Mutating a minibinder against an archaeal ArsR-type protein

The target is an HTH arsR-type domain-containing protein from Candidatus Bathyarchaeota archaeon, and the sequence used may be one domain of it.

Target sequence: MQQNDLSSNSKLYDMLSERIFSALSSKTRLEILRILSAKPGSVIQILDELKKRDYGIKYRESVYRALEKLVAAGLVEKYYDKEERGIKYRLVKTKLEIDFQTGRIS

Starting binder, 71 residues: SLEEAALIFGFYFQLFRLLLSAGGSYSNMTDKQKELYKKGNSSFNRFQKGEISESEFDEELEEIEDEVDAL

This is the structural model for those sequences.
Amino acid sequence: MQQNDLSSNSKLYDMLSERIFSALSSKTRLEILRILSAKPGSVIQILDELKKRDYGIKYRESVYRALEKLVAAGLVEKYYDKEERGIKYRLVKTKLEIDFQTGRIS
Amino acid sequence: SLEEAALIFGFYFQLFRLLLSAGGSYSNMTDKQKELYKKGNSSFNRFQKGEISESEFDEELEEIEDEVDAL
Repeated sequence: MQQNDLSSNSKLYDMLSERIFSALSSKTRLEILRILSAKPGSVIQILDELKKRDYGIKYRESVYRALEKLVAAGLVEKYYDKEERGIKYRLVKTKLEIDFQTGRIS
Repeated sequence: SLEEAALIFGFYFQLFRLLLSAGGSYSNMTDKQKELYKKGNSSFNRFQKGEISESEFDEELEEIEDEVDAL
């Protein structure tokens, strides 16, 4: 029985794995993911939640840049919320899977 | 905790990125790369000495990460 998936490796998948690894290498970004696991939020709502969790003083641009790194890693997506009339962020996934046969993270 | 581990790993990861971008040789770093390398070490040392909080260290690392991204 042959498994060609083990021989497959692409520069795109390697780049996505690096982005995920990099995005998770931040205390703030992990906390943002935890906040979003409860519900979606705008930059301001996430900033307020970080303040409530005694996470120190953060400012809007810092939270925005953190969120955009999470979007670039494919962990978070942004969308327009019609009722709140603004951009909000939500989790794309709540779990990461490592396929030991292929070595891929998804 | 996972968050604490991510903080420490994030520090070493930024220094590794600077070293890798210089071909693994500190002597090949540009002045800006050396500045960021020293800045990261300074932030970590001040955190270890209790001169800045964990939250302040995290924020300084985010700034360094942004500057490394921009290189």

The site spans helices and loops of the target, combining hydrophobic F21 and L30, small polar S25, S26 and T28, and basic K27, R29, R34, K58, R65 and K69. The binder's helix 1 lies against the hydrophobic part, while its acidic helix 3 faces several of the basic residues. All structures and binding changes here are computed by a model that scores predicted interfaces, not measured. Each trial mutates the incumbent, the best binder so far.

Trial 1. S55N is predicted to be advantageous and is carried forward. The serine, on helix 3, has no steady contact with the target. Asparagine reaches farther, hydrogen bonding to target K27 and the backbone of target D54 while resting against target G56. Binder E59 also gains a hydrogen bond to the backbone of target I57, though binder E3 loses touch with target L30.

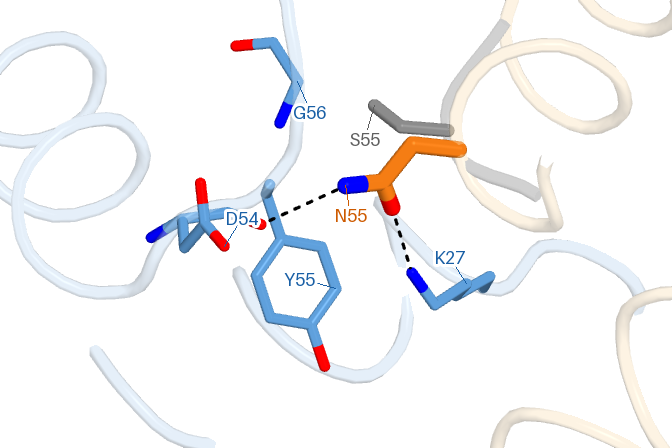
S55N near target K27, D54, Y55 and G56, with the old side chain gray, the new one orange and target residues blue. These views use one predicted model apiece and draw its polar contacts as dashes; the text counts only contacts that most of the models share.

Trial 2. D58E is inferior by the score. The helix 3 aspartate lies against target K27, hydrogen bonds to target T28 and forms a salt bridge with target K58. The variant cannot be placed confidently. Since the charge is unchanged, the extra methylene probably spoils a short-range fit.

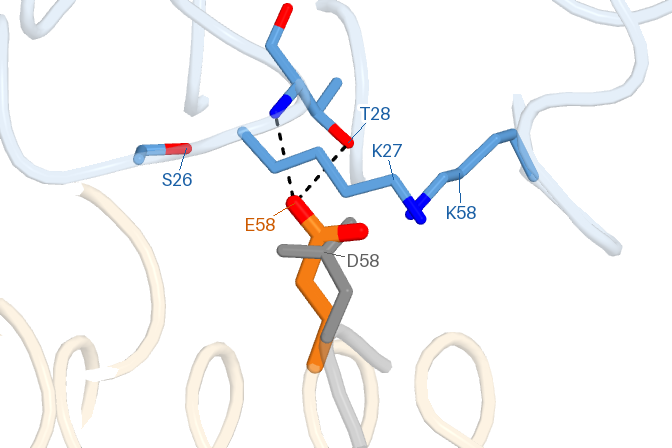
D58E beside target S26, K27, T28 and K58.

Trial 3. With E65I, predicted affinity is far lower. On helix 3, E65 forms salt bridges with target R29 and K69. Isoleucine can pair with neither, which may be why the model finds no reliable binding arrangement.

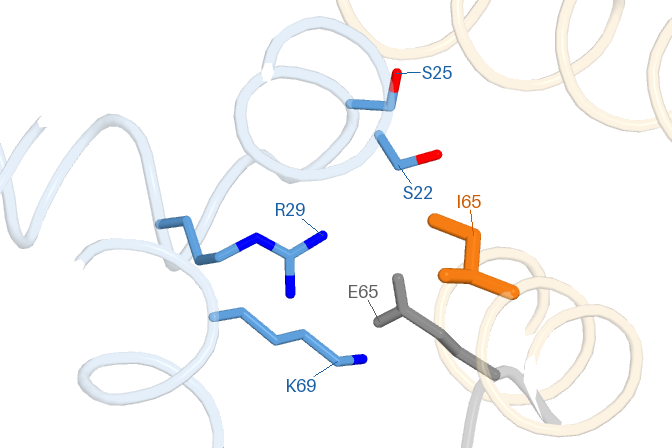
E65I with target S22, S25, R29 and K69.

Trial 4. N55D makes the design less likely to bind, by the model, and leaves its placement uncertain. Aspartate could still attract target K27, but it lacks the amide hydrogen that N55 presumably donates to the backbone of target D54.

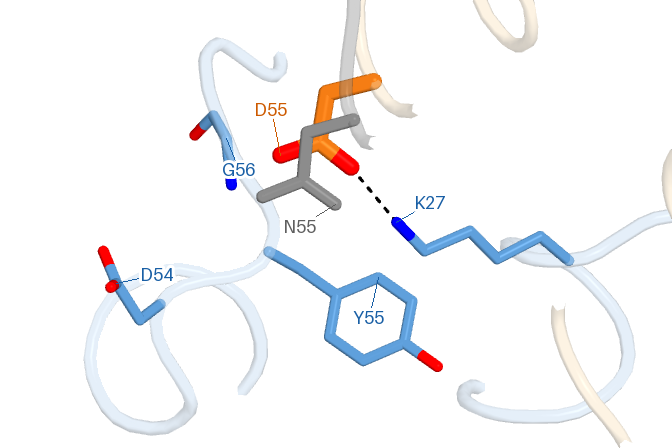
N55D near target K27, D54, Y55 and G56.

Trial 5. E65Q is predicted to be severely damaging. Glutamine keeps roughly the shape and polarity of glutamate but cannot form its salt bridges to target R29 and K69, and no convincing complex emerges. Together with E65I, this suggests that the position needs the charge itself.

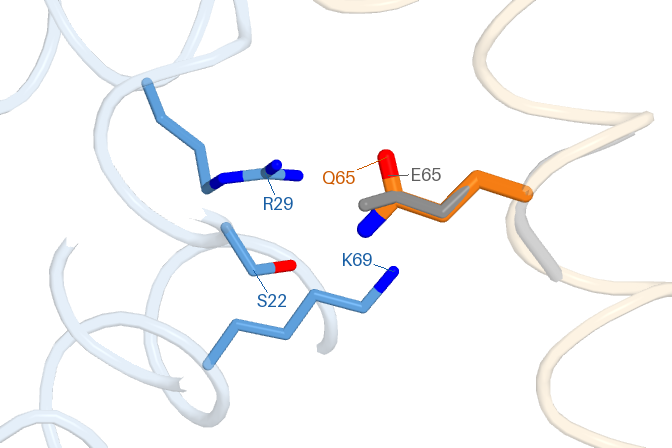
E65Q laid onto the earlier design's pose, with target S22, R29 and K69.

Trial 6. I64A lowers predicted affinity. Neither side chain at this helix 3 position steadily touches the target, so contacts do not explain the result. Isoleucine may help hold the binder's own helices together.

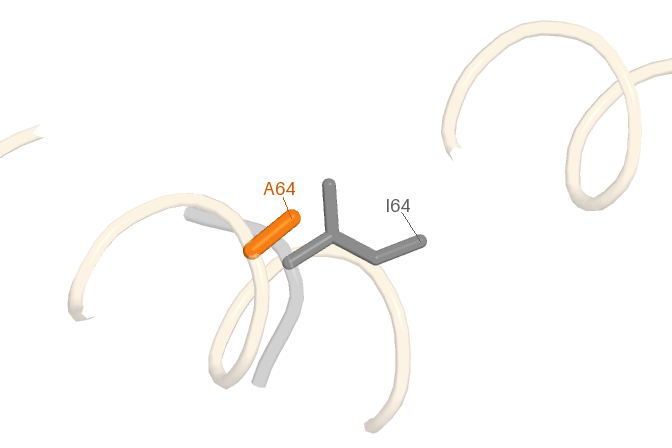
I64A, with no target residue close enough to draw.

Trial 7. L2F+G10H is far inferior by the score. In the incumbent's helix 1, L2 rests on target L30 and G10 only grazes target S25. With both replaced by rings, the model cannot settle on a docking. Crowding is plausible, but neither mutation can be singled out.

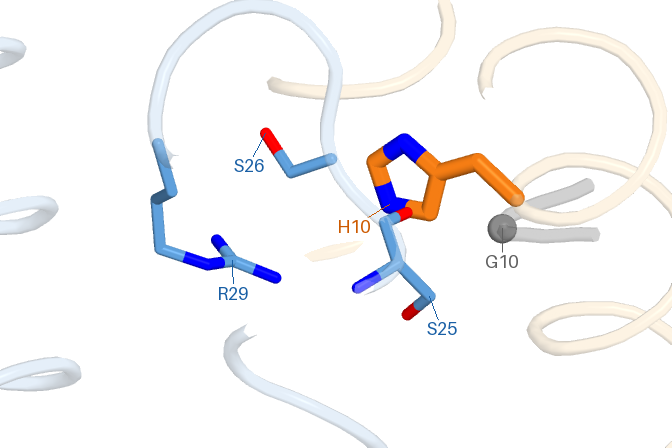
The G10H mutation near target S25, S26 and R29.

Trial 8. The A6L variant is much less likely to bind, by the model. The helix 1 alanine fits its methyl group against target S25 and L30. Leucine yields no dependable pose, perhaps because the helix lies too close to the target to admit it.

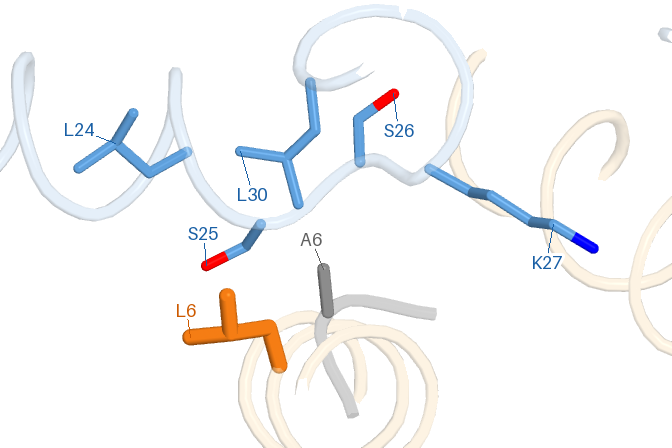
A6L among target L24, S25, S26, K27 and L30.

Trial 9. For A6W, predicted affinity is far lower. An indole replaces the methyl facing target S25 and L30, and the interface is again unresolved. As aliphatic and aromatic replacements both suffer, limited room is the likely cause.

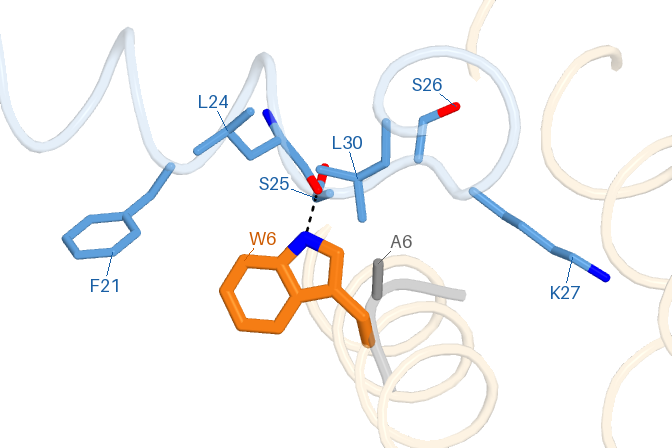
A6W among target F21, L24, S25, S26, K27 and L30.

Trial 10. G10Q is superior by the score and joins S55N in the incumbent. Where glycine hardly reaches target S25, glutamine lies against target S25 and S26. Binder A6 trades target L30 for S26, and binder L7 meets target K27, while binder E65 loses its packing against target K69. A flexible polar side chain seems well suited to covering these loop serines, and replacing glycine may also steady the helix.

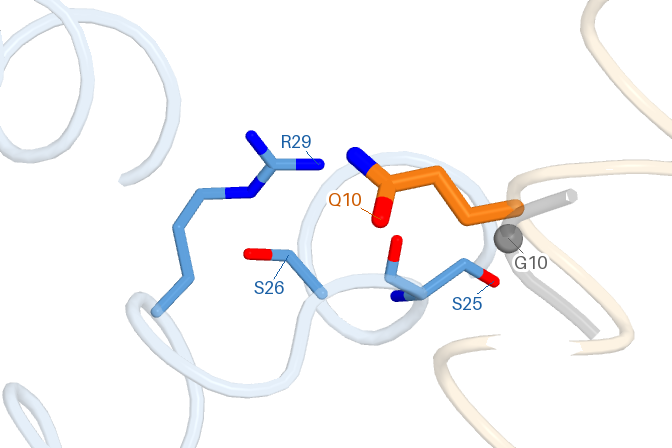
G10Q near target S25, S26 and R29.

Trial 11. E3D is predicted to be tolerated, with essentially no change, so the incumbent stays. Either acid at this helix 1 position touches target K27 and forms a salt bridge with target R34. Aspartate adds a hydrogen bond to target Y55 and avoids the like charge of target E31, and binder A6 regains target L30, yet these shifts bring no net benefit.

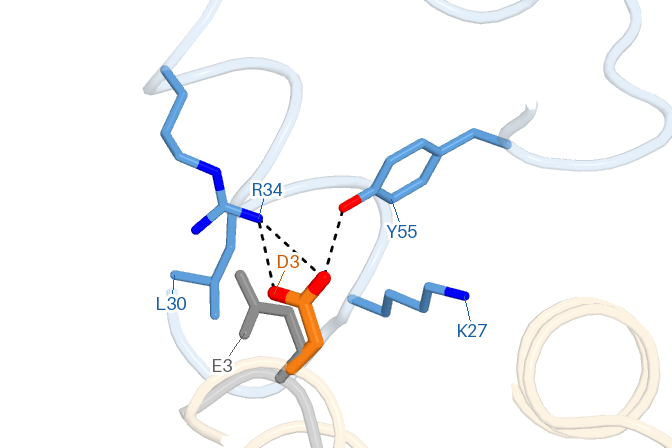
E3D with target K27, L30, R34 and Y55.

Trial 12. E3D+F13I gives higher predicted affinity, and both mutations are kept. On helix 1, F13 touches target S22, whereas I13 packs against target F21, a better hydrophobic match. D3 retains the contacts with target K27 and R34, this time remaining near target E31. Binder N55 loses its contacts with target D54, Y55 and G56. Because E3D alone is neutral, F13I probably supplies the gain, though it is never tried without D3.

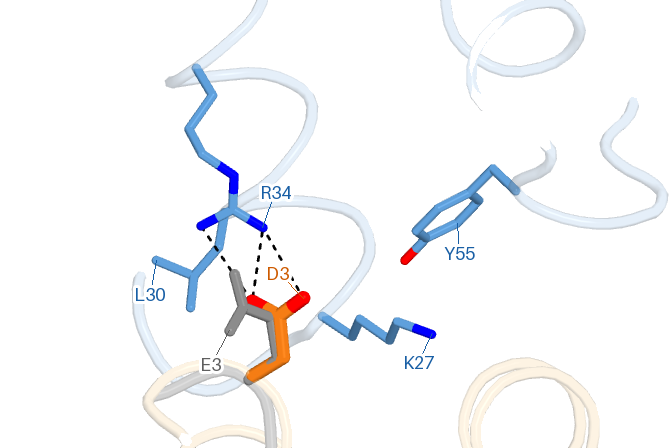
The E3D mutation of E3D+F13I, with target K27, L30, R34 and Y55.

Trial 13. L2M is predicted to be highly damaging. Leucine sits against target L30, while the methionine variant has no trustworthy pose. Both are hydrophobic, so leucine's compact, branched shape may be what matters, a reading also compatible with L2F+G10H.

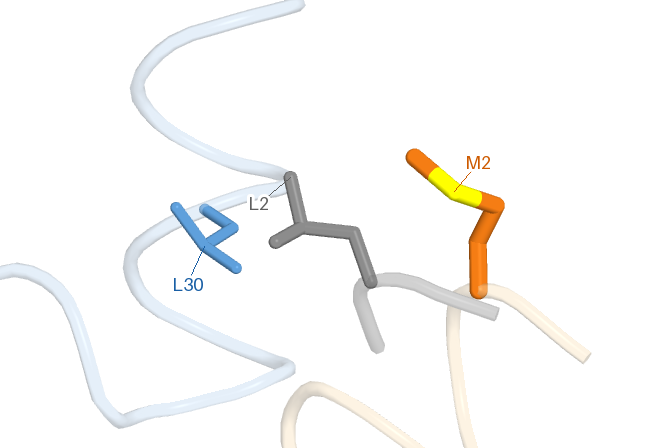
L2M beside target L30.

Trial 14. With E62F the design is more likely to bind, by the model, and becomes the incumbent. The helix 3 glutamate forms a salt bridge with target K58; phenylalanine instead nestles among target T28, K58, S62 and A66. Covering their nonpolar portions appears to be worth more than the ion pair. Binder D3 gains a salt bridge to target K27, and binder N55 and D58 gain hydrogen bonds to the backbones of target D54 and T28, respectively. Binder D66 loses its salt bridge to target K69.

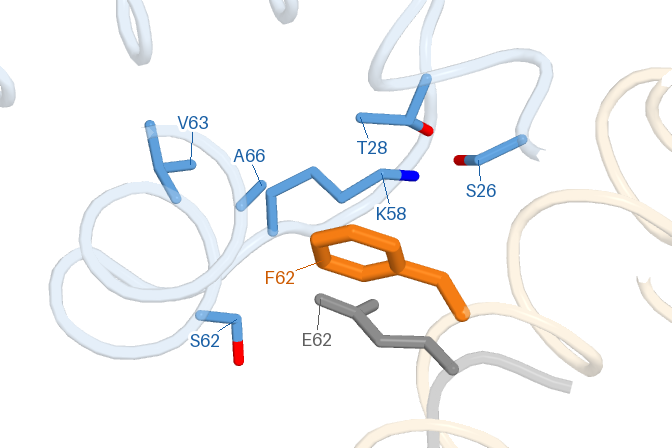
E62F among target S26, T28, K58, S62, V63 and A66.

Trial 15. By the score, F9Q is far inferior. F9, on helix 1, packs against target F21, and with glutamine the model cannot position the binder with confidence. A polar amide is presumably a poor substitute in this contact between aromatic rings.

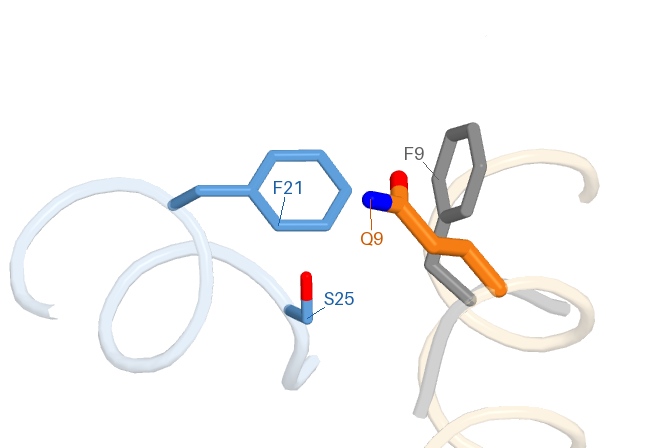
F9Q laid onto the earlier design's pose, with target F21 and S25.

Trial 16. K38N+G40A leaves predicted affinity about the same and is not adopted. Both positions lie on helix 2, without steady target contacts before or after. Elsewhere, binder E59 meets target G56, binder F62 exchanges target K58 for I57, and binder D66 loses a hydrogen bond to target S62, with no evident net effect.

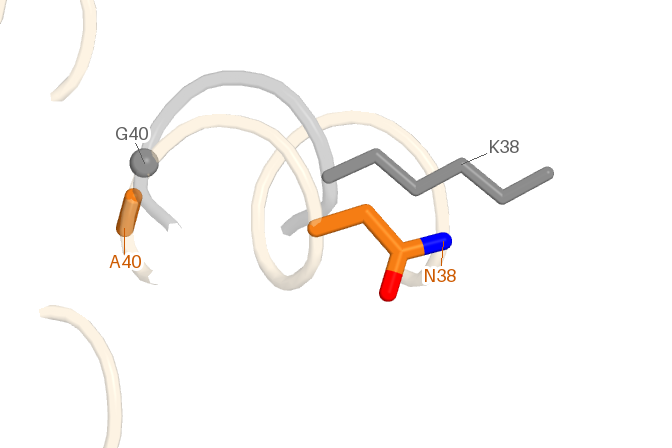
K38N+G40A, with no target residue close enough to draw.

The best design comes from trial 14 and carries E3D+G10Q+F13I+S55N+E62F. Its predicted affinity is far higher than that of the starting binder, and its interface is modelled with confidence.

Final sequence: SLDEAALIFQFYIQLFRLLLSAGGSYSNMTDKQKELYKKGNSSFNRFQKGEISENEFDEELFEIEDEVDAL

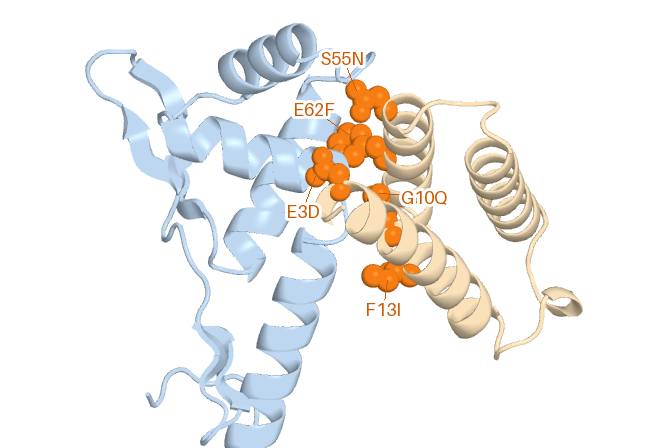
The whole final complex, with the target pale blue, the binder pale orange and side chains that differ from the start as orange spheres.

On binder helix 1, the predictions favor closely fitted hydrophobic residues: leucine at 2 against target L30, a small alanine at 6, and phenylalanine at 9 with, probably, isoleucine at 13 against target F21. Glutamine at 10 suits target S25 and S26, and either acid serves at 3, opposite target R34.

On helix 3, they favor asparagine at 55 for the target's loop backbone, a short aspartate at 58 for target T28, phenylalanine at 62 for the patch around target S62 and A66, and glutamate at 65 for target R29 and K69. Binder D66 and D69 add salt bridges but are not varied. The predictions argue against bulk at 6, methionine at 2, a polar amide at 9, trimming I64 or neutralizing E65. Even against so basic a site, an acid is not always preferred: neutral side chains do better at 55 and 62, and the longer acid does worse at 58.